The binder covers a surface of DinB, a damage-inducible protein from Leptospira, where helices rich in histidines and aromatic residues meet two strands and neighbouring loops. It is a helical minibinder of 73 residues.

Target sequence: MISKEYCTEMSRYNEWQNKNLIEVIKGISDENWSQDLDAFFHSLKGTLNHILYADRAWMDRFKGKEVLVKDPKSILAESKDDWIRMRKQTDEEISFWFQNVQEDWLKNDFKFYSYILKTEISKPTWLLVSHLFNHQTHHRSQATSILHRLGINYGVTDLAWIPPKDSK

Starting binder: NIPEEDMEELRELGRRFVRAVDEAERLGTDEARRAARRAWRILIRAVRRVLRKVGRDSDEDVFEFAPMLLMGT

Here is the predicted structure of the unmutated complex.
């Protein structure tokens, strides 16, 4: 079981980490964006698109909406600029949602359809929310591994060093 | 490049694993937990066999594929 505060802090961590990546991606060549370095999702583009896809799919599910793009390997954002725009928009959506969740919602079971397995899945909502945040961190680690191989500094990733909240 | 027939086999084994996990959670017995672990092993062996047919015979390929099949997100 997790709290509303946990959800809001992990949303803030997600936004902080993605802001760091956005600054890095602004400065990366198009070649480095799409270069296949034999990572799990091949490239920065593939890896960052998978996180974006999964985040948007979960937000659709939590909102009771159909997940329209069903292939988890889909590239939603072909260009760096599209990814930056969509990542910002998605982070705002995630933060807004988790600022407004109810403890009872987290305690209940959540049912969603797996298009890959073609079956309904039911799990505790708090576990699926935990999965969303863990999935982000797991695959961001794959992205920063690529950046490391490219010799590019991606900043601080330790959750415990998250900057204090403010309006700026 | 995985034939649809093979993909459907993997989907069915994935569904069996999901059901076995759900049953183990519901029953809370060691017998049900063993059945879920058995369903996992059957799934992983099938993933390895199918991937081998398309030339992806590394342990890394197997452990990359199975999460995508089960959740993907």
């Amino acid at each position: 079981m997790i709290s509303k505060e946990y959800c809001t802090e992990m949303s803030r961590y997600n936004e902080w980490q993605n802001k760091n990546l956005i600054e890095v991606i602004k400065g990366i060549s198009d070649e480095n964006w799409s270069q296949d370095l034999d990572a799990f999702f091949h490239s920065l583009k593939g890896t960052l698109n998978h996180i974006l896809y999964a985040d948007r799919a979960w937000m659709d599910r939590f909102k009771g909406k159909e997940v329209l793009v069903k292939d988890p390997k889909s590239i939603l954002a072909e260009s760096k600029d599209d990814w930056i725009r969509m990542r910002k928009q998605t982070d705002e959506e995630i933060s807004f949602w988790f600022q407004n969740v109810q403890e009872d919602w987290l305690k209940n079971d959540f049912k969603f359809y797996s298009y890959i397995l073609k079956t309904e899945i039911s799990k505790p909502t708090w576990l699926l929310v935990s999965h969303l945040f863990n999935h982000q961190t797991h695959h961001r680690s794959q992205a920063t591994s690529i950046l490391h191989r490219l010799g590019i500094n991606y900043g601080v990733t330790d959750l415990a060093w998250i900057p204090p909240k403010d309006s700026k | 490049n995985i034939p649809e027939e093979d993909m459907e086999e993997l989907r069915e084994l994935g569904r069996r694993f999901v059901r076995a996990v759900d049953e183990a959670e519901r029953l809370g017995t060691d017998e049900a937990r063993r059945a879920a672990r058995r369903a996992w092993r059957i799934l992983i062996r099938a993933v390895r066999r199918v991937l081998r047919k398309v030339g992806r015979d590394s342990d890394e390929d197997v452990f990359e594929f199975a999460p995508m099949l089960l959740m993907g997100t």

Every structure here is a prediction, and every binding outcome is inferred from those structures rather than measured. Each round mutates the best binder so far, called the parent, and is compared with it.

## Round 1: Glu64 and Thr73

What happens when the binder takes Glu64 to Tyr in helix 3 and Thr73 to Gln at its C-terminus?

Result: Predicted binding is weaker, so the parent stays. Glu64 rests against the target's Phe40, while Thr73 nestles among target Tyr53, Ala54 and Trp58 and hydrogen-bonds to Trp58, Arg61, His131 and His135. Either larger replacement could crowd its site, but the variant cannot be placed reliably.

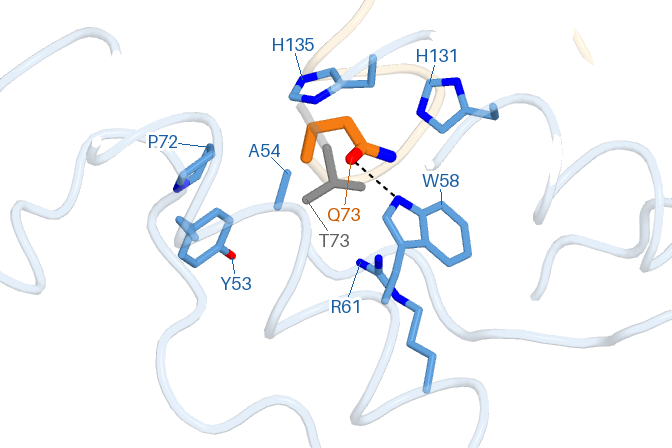
Thr73 to Gln near target Tyr53, Trp58 and Arg61, with the old side chain gray, the new one orange and target residues blue. Dashes in these pictures mark polar contacts in a single prediction; a bond that most other predictions lack is treated as absent in the text.

## Round 2: Arg15 and Leu70

How does the binder respond to Arg15 to Pro in helix 1, with Leu70 to Thr in helix 3?

Result: The pair weakens predicted binding and is dropped. Arg15 hydrogen-bonds to the backbone of target Leu117 and lies against Thr119, whereas Leu70 only grazes the target. Proline cannot supply that bond and may distort the helix, though no dependable pose confirms this.

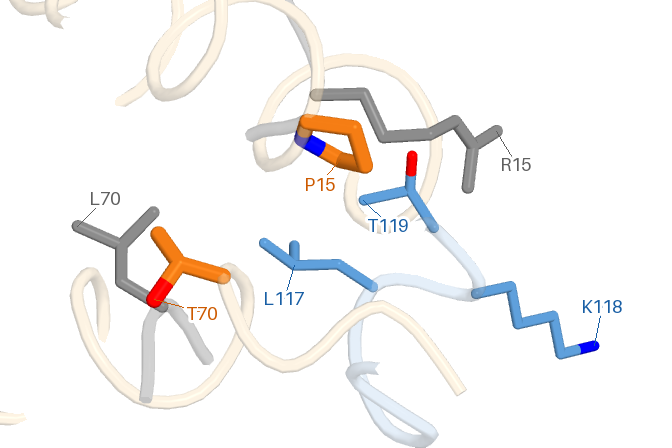
Arg15 to Pro and Leu70 to Thr, overlaid on the parent's pose, near target Leu117, Lys118 and Thr119.

## Round 3: Arg11 and Val21

What follows from Arg11 to Val and Val21 to Met, both in helix 1?

Result: Predicted binding is stronger, and this becomes the parent. Arg11 hydrogen-bonded to the backbone of target Ile116 but sat near the positive Lys118. Valine gives up that bond and keeps contact with Ile116 and Leu117, plausibly relieving repulsion. Met21 makes no lasting contact, and binder Glu64 gains a hydrogen bond to target His138. Neither mutation can be credited alone.

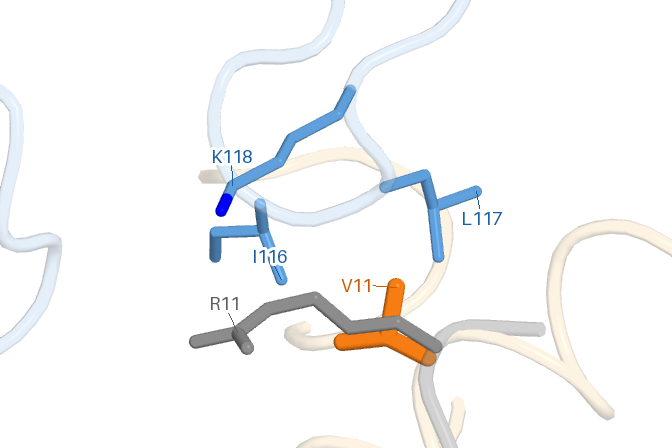
Arg11 to Val beside target Ile116, Leu117 and Lys118.

## Round 4: Glu64 and Leu69

What do Glu64 to Val and Leu69 to Met do to helix 3?

Result: Much weaker binding is predicted, and both are discarded. In the parent, Glu64 hydrogen-bonds to target His138 and Gln142, and Leu69 touches target Ile116. Valine's side chain cannot form such bonds, a possible cause, although the variant's position is uncertain.

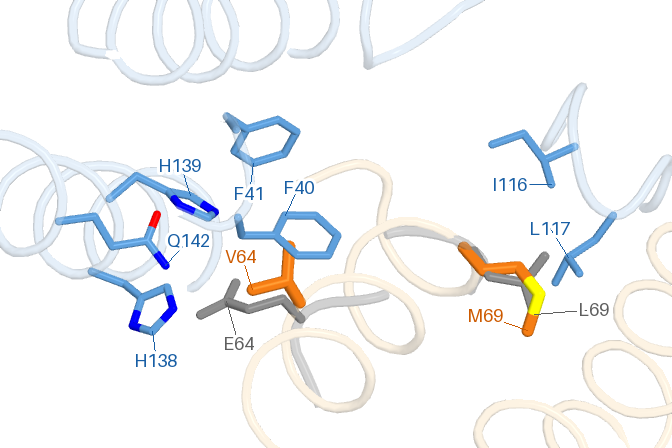
Glu64 to Val and Leu69 to Met, overlaid on the parent's pose, near target Phe40, Ile116, His138 and Gln142.

## Round 5: Glu25 and Leu70

What if Glu25 to Met in helix 1 accompanies Leu70 to Met?

Result: Predicted binding becomes much weaker, leaving the parent in place. Glu25 only brushes target Lys123, and Leu70 skims target Ser114, Leu117 and Ile121. Such light contacts do not explain the loss, and the variant has no trustworthy pose.

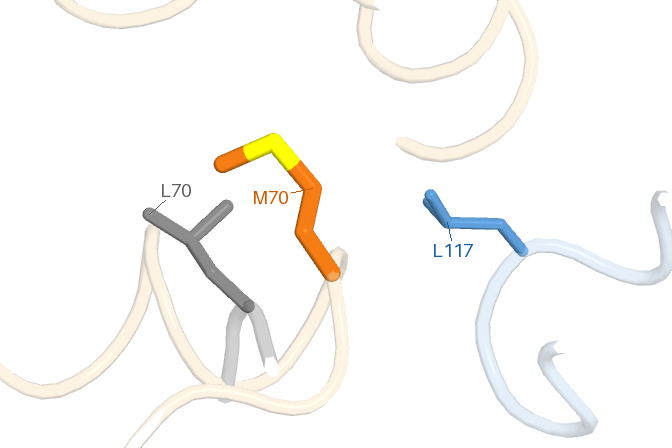
Leu70 to Met beside target Leu117.

## Round 6: Phe65

What is the effect of Phe65 to Leu in helix 3?

Result: Predicted binding is much weaker, so Phe65 stays. Its ring lies against target Phe40. Leucine is hydrophobic too, but smaller and not flat, so the fit may depend on shape. The variant cannot be positioned with confidence.

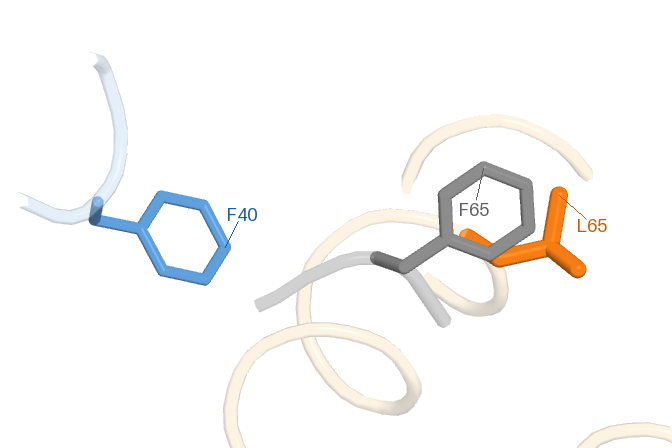
Phe65 to Leu beside target Phe40.

## Round 7: Met68

How does Met68 to Phe, a turn further along, fare?

Result: Binding is predicted to be weaker, and the parent is kept. Methionine reaches target Phe40, Phe41, Pro72 and Lys73. The ring retains only Pro72 and adds Ile116, suggesting that it seats poorly in this parent.

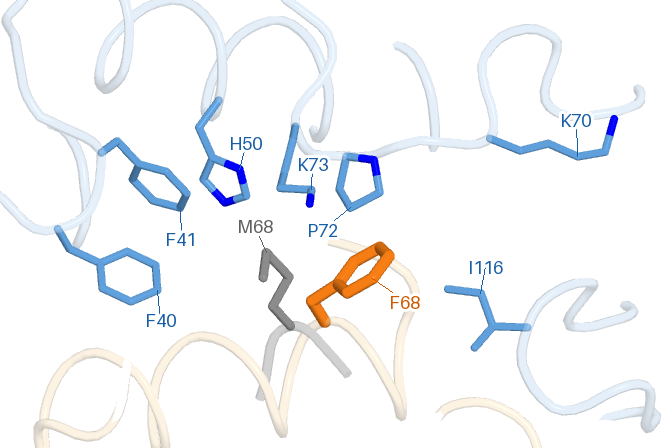
Met68 to Phe among target Phe40, Phe41, Pro72, Lys73 and Ile116.

## Round 8: Phe17

What comes of Phe17 to Val in helix 1?

Result: Stronger predicted binding makes this the new parent. Neither side chain holds a contact with the target. However, binder Val18 now meets target Ile121 and binder Leu70 meets Leu117, while Arg15 loses its packing there. The smaller residue may let the helices settle differently.

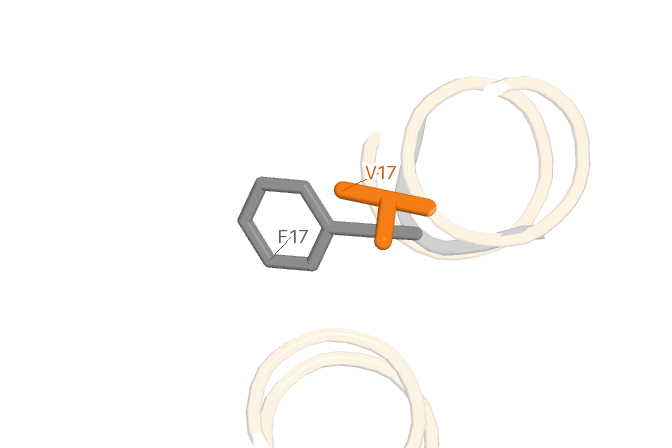
Phe17 to Val, with no target residue close enough to draw.

## Round 9: Pro67

And what of Pro67 to Asn, within helix 3?

Result: Predicted binding is stronger, and Asn67 is carried forward. Neither residue engages the target. Binder Arg15 and Leu69 gain packing against target Leu117, although Val11 leaves target Ile116, and Met71 and Thr73 lose hydrogen bonds. Removing proline restores a backbone NH, which may steady the helix.

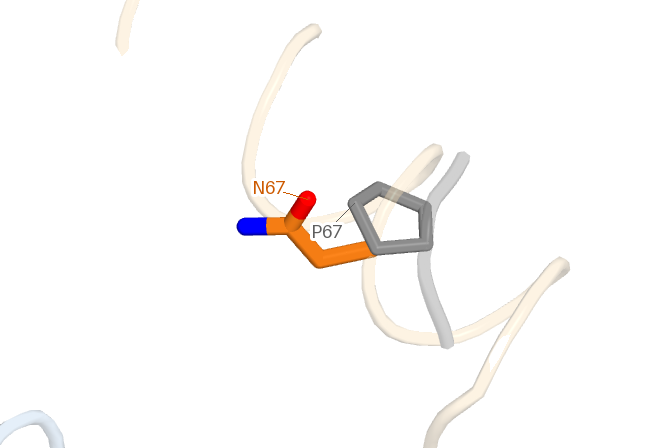
Pro67 to Asn, with no target residue within drawing range.

## Round 10: Glu64 and Met71

How does helix 3 take Glu64 to Asp with Met71 to His?

Result: The prediction is for much weaker binding, so neither is kept. Asp64 preserves the hydrogen bonds to target His138 and Gln142 but no longer packs against His138. Met71 touched target Trp58, Phe112 and His131, and histidine keeps only His131. A polar ring may suit this aromatic pocket poorly, though either mutation could contribute.

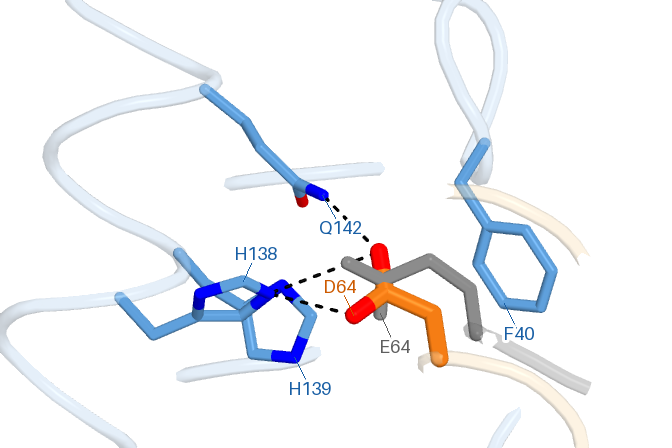
Glu64 to Asp near target Phe40, His138 and Gln142.

## Round 11: Gly72 and Thr73

What happens at the tail with Gly72 to Leu and Thr73 to Val?

Result: Predicted binding is much weaker, and the parent stands. Gly72 skimmed target His50, Tyr53 and Pro72, whereas leucine brushes Trp58, Phe112, His131 and His135. Thr73 grazed target Trp58, but valine, lacking the hydroxyl, lies against target Pro72. The tail appears rearranged, and binder Met71 loses Trp58.

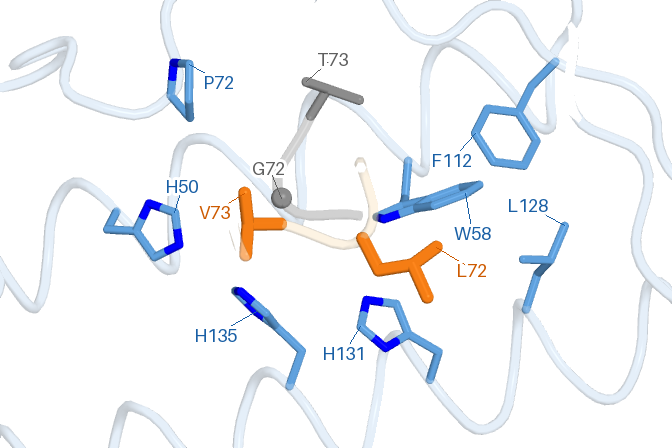
Gly72 to Leu and Thr73 to Val near target Trp58, Pro72 and His131, with the parent overlaid on the new pose.

## Round 12: Asp61 and Glu64

What is the outcome of Asp61 to Glu and Glu64 to Lys in helix 3?

Result: The variant is set aside with much weaker predicted binding. Lys64 still touches target Phe40 but loses the hydrogen bonds to His138 and Gln142, where an acceptor seems to suit. Glu61 loses aspartate's contact with Phe40, and binder Phe65 comes off that ring too.

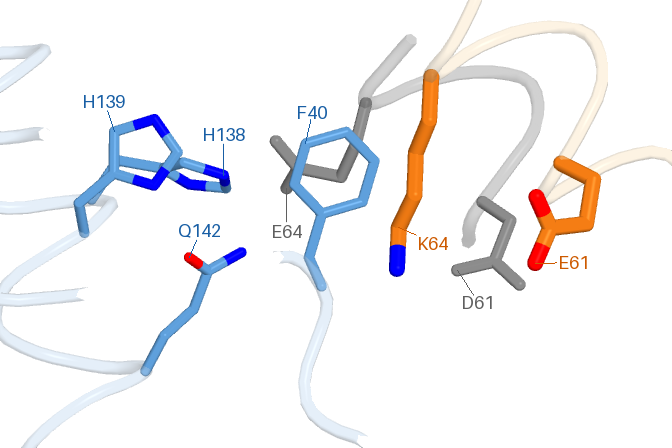
Asp61 to Glu and Glu64 to Lys near target Phe40, His138 and Gln142.

## Round 13: Glu64

What does Glu64 to Tyr do by itself?

Result: It makes predicted binding much weaker and is not retained. Tyrosine lies against target Phe40, Phe41 and His50 but forfeits the bonds to His138 and Gln142. Binder Asp61 and Phe65 also lose Phe40. The new packing apparently cannot replace what glutamate provided.

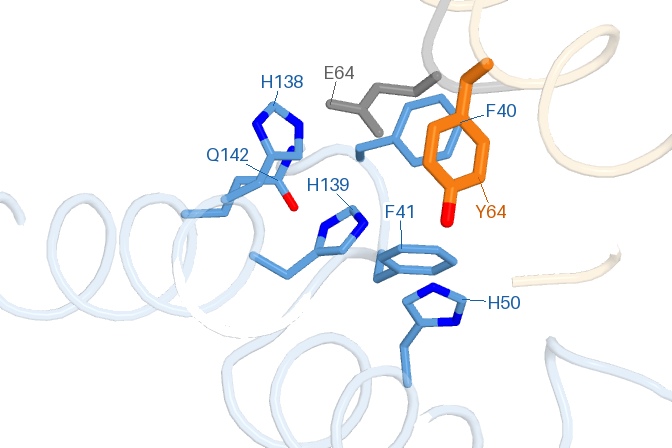
Glu64 to Tyr among target Phe40, Phe41, His50, His138 and Gln142.

## Round 14: Gly72

How does Gly72 to Leu fare alone?

Result: Predicted binding is weaker, so glycine remains. The backbone of Leu72 hydrogen-bonds to target His131, but binder Met71 again loses Trp58. The tail may need glycine's flexibility. The loss is smaller than in round 11, implying that Thr73 to Val added to it there.

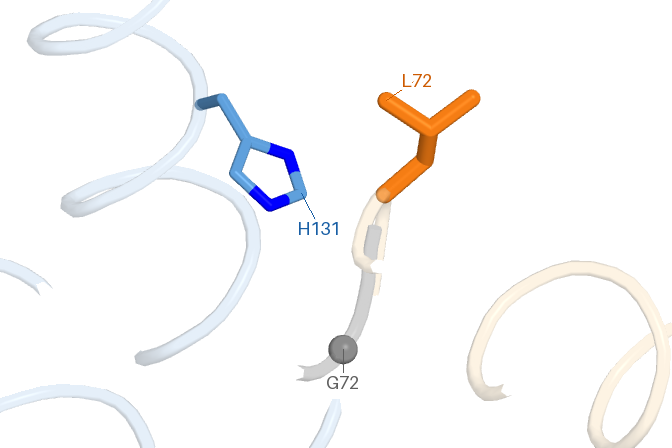
Gly72 to Leu beside target His131, with the parent overlaid on the new pose.

## Round 15: Asp61 and Met68

What happens when Asp61 to Tyr is paired with Met68 to Phe?

Result: Predicted binding is stronger, and both enter the parent. Tyr61 keeps the contact with target Phe40, now with an aromatic side chain. Phe68 holds methionine's partners, target Phe40, Phe41, Pro72 and Lys73, and adds His50 and Ile116. Binder Thr73 gains packing against target Tyr53 and hydrogen bonds to Trp58, while Glu64 loses its packing against His138. The contrast with round 7 suggests that Phe68 depends on context, whether Tyr61 or the intervening Val17 and Asn67.

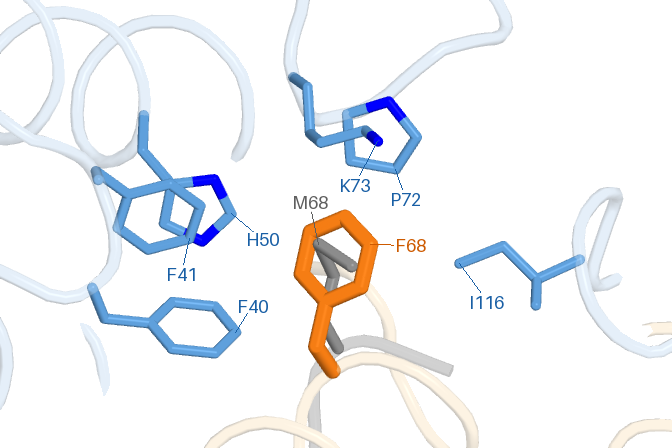
Met68 to Phe among target Phe40, Phe41, His50, Pro72, Lys73 and Ile116.

## Round 16: Phe65

What does Phe65 to Trp bring?

Result: Weaker binding is predicted, and the parent is unchanged. Tryptophan still touches target Phe40, and binder Glu64 regains packing against target His138, so the contacts do not account for the loss. With leucine also faring poorly, phenylalanine may simply be the best fit.

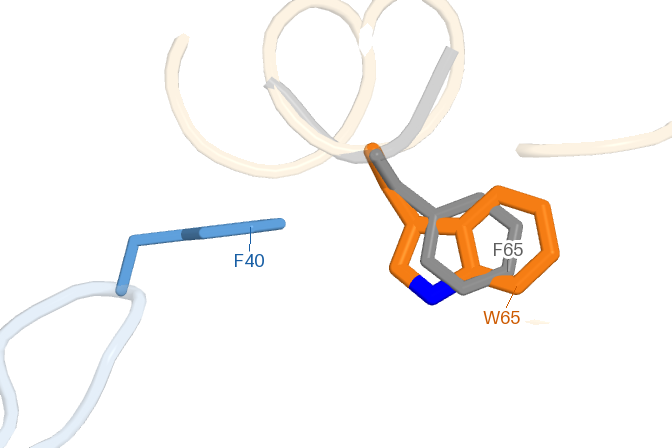
Phe65 to Trp beside target Phe40.

## Round 17: Glu64 and Met71

What follows from Glu64 to Asn with Met71 to Trp?

Result: Predicted binding turns much weaker, and both are dropped. Asn64 keeps target Phe40 but loses the bonds to His138 and Gln142. Trp71, perhaps too bulky, leaves the pocket of target Trp58, Phe112 and His131 for Lys123. Binder Thr73 also shifts from target Tyr53 and Ala54 towards His135 and His139.

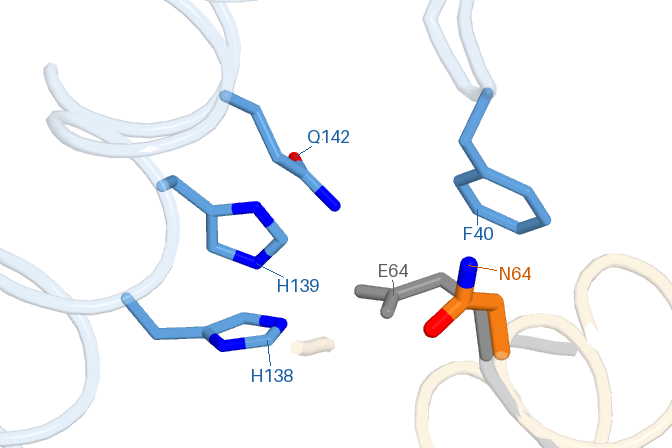
Glu64 to Asn near target Phe40, His138 and Gln142.

## Round 18: Phe68 and Leu70

How do Phe68 to Gln and Leu70 to Ile affect the binder?

Result: Predicted binding is weaker, so the parent stays. Gln68 keeps target Phe40 and Phe41 and hydrogen-bonds to His50 and His139, but loses Pro72, Lys73 and Ile116. Ile70, like leucine, only skims target Leu117 and Ile121. Lost hydrophobic packing is a likely cause, though neither mutation is isolated.

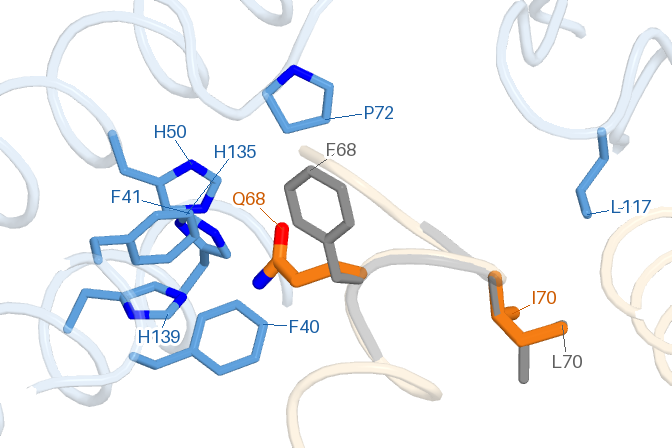
Phe68 to Gln and Leu70 to Ile near target Phe40, Phe41, His50, Leu117 and His139.

## What the target asks of a binder

The best design comes from round 15 and carries Arg11 to Val, Phe17 to Val, Val21 to Met, Asp61 to Tyr, Pro67 to Asn and Met68 to Phe. It is predicted to bind much more strongly than the starting binder, with a confidently modelled interface.

Final binder: NIPEEDMEELVELGRRVVRAMDEAERLGTDEARRAARRAWRILIRAVRRVLRKVGRDSDEYVFEFANFLLMGT

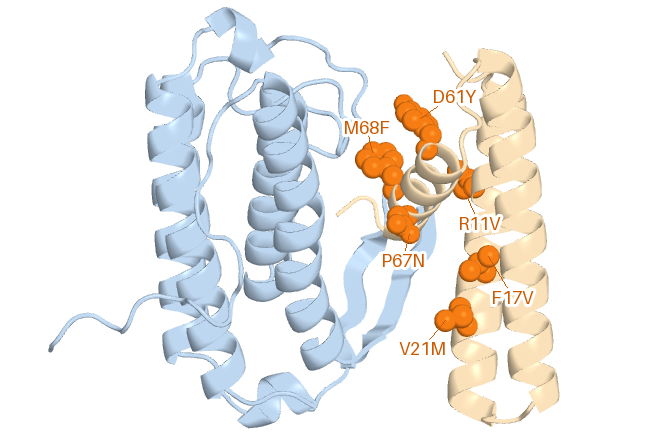
The final complex, with the target pale blue, the binder pale orange and side chains that differ from the start as orange spheres.

The predictions favor aromatic residues around target Phe40: binder Tyr61, Phe65 and, in this context, Phe68. Among them, Glu64 hydrogen-bonds to target His138 and Gln142, and every variant replacing it fares worse. Flexible, hydrophobic Met71 suits the pocket of target Trp58, Phe112 and His131, while Gly72 and the small, polar Thr73 fit the tail against target Tyr53, Trp58 and Arg61.

At the other patch, the predictions favor hydrophobic binder residues, with Val11 and Leu69 against target Leu117 and Val18 against Ile121. Binder Arg15 bonds to the Leu117 backbone, while Asp22 and Arg56 form salt bridges with target Lys123 and Asp38, respectively. Away from the interface, valine is preferred to phenylalanine at binder position 17.

The predictions argue against proline at binder position 67, leucine or tryptophan at 65 and bulk at 72. On evidence from paired mutations, they also discourage proline at 15, large or polar rings at 71 and a positive charge beside target Lys118.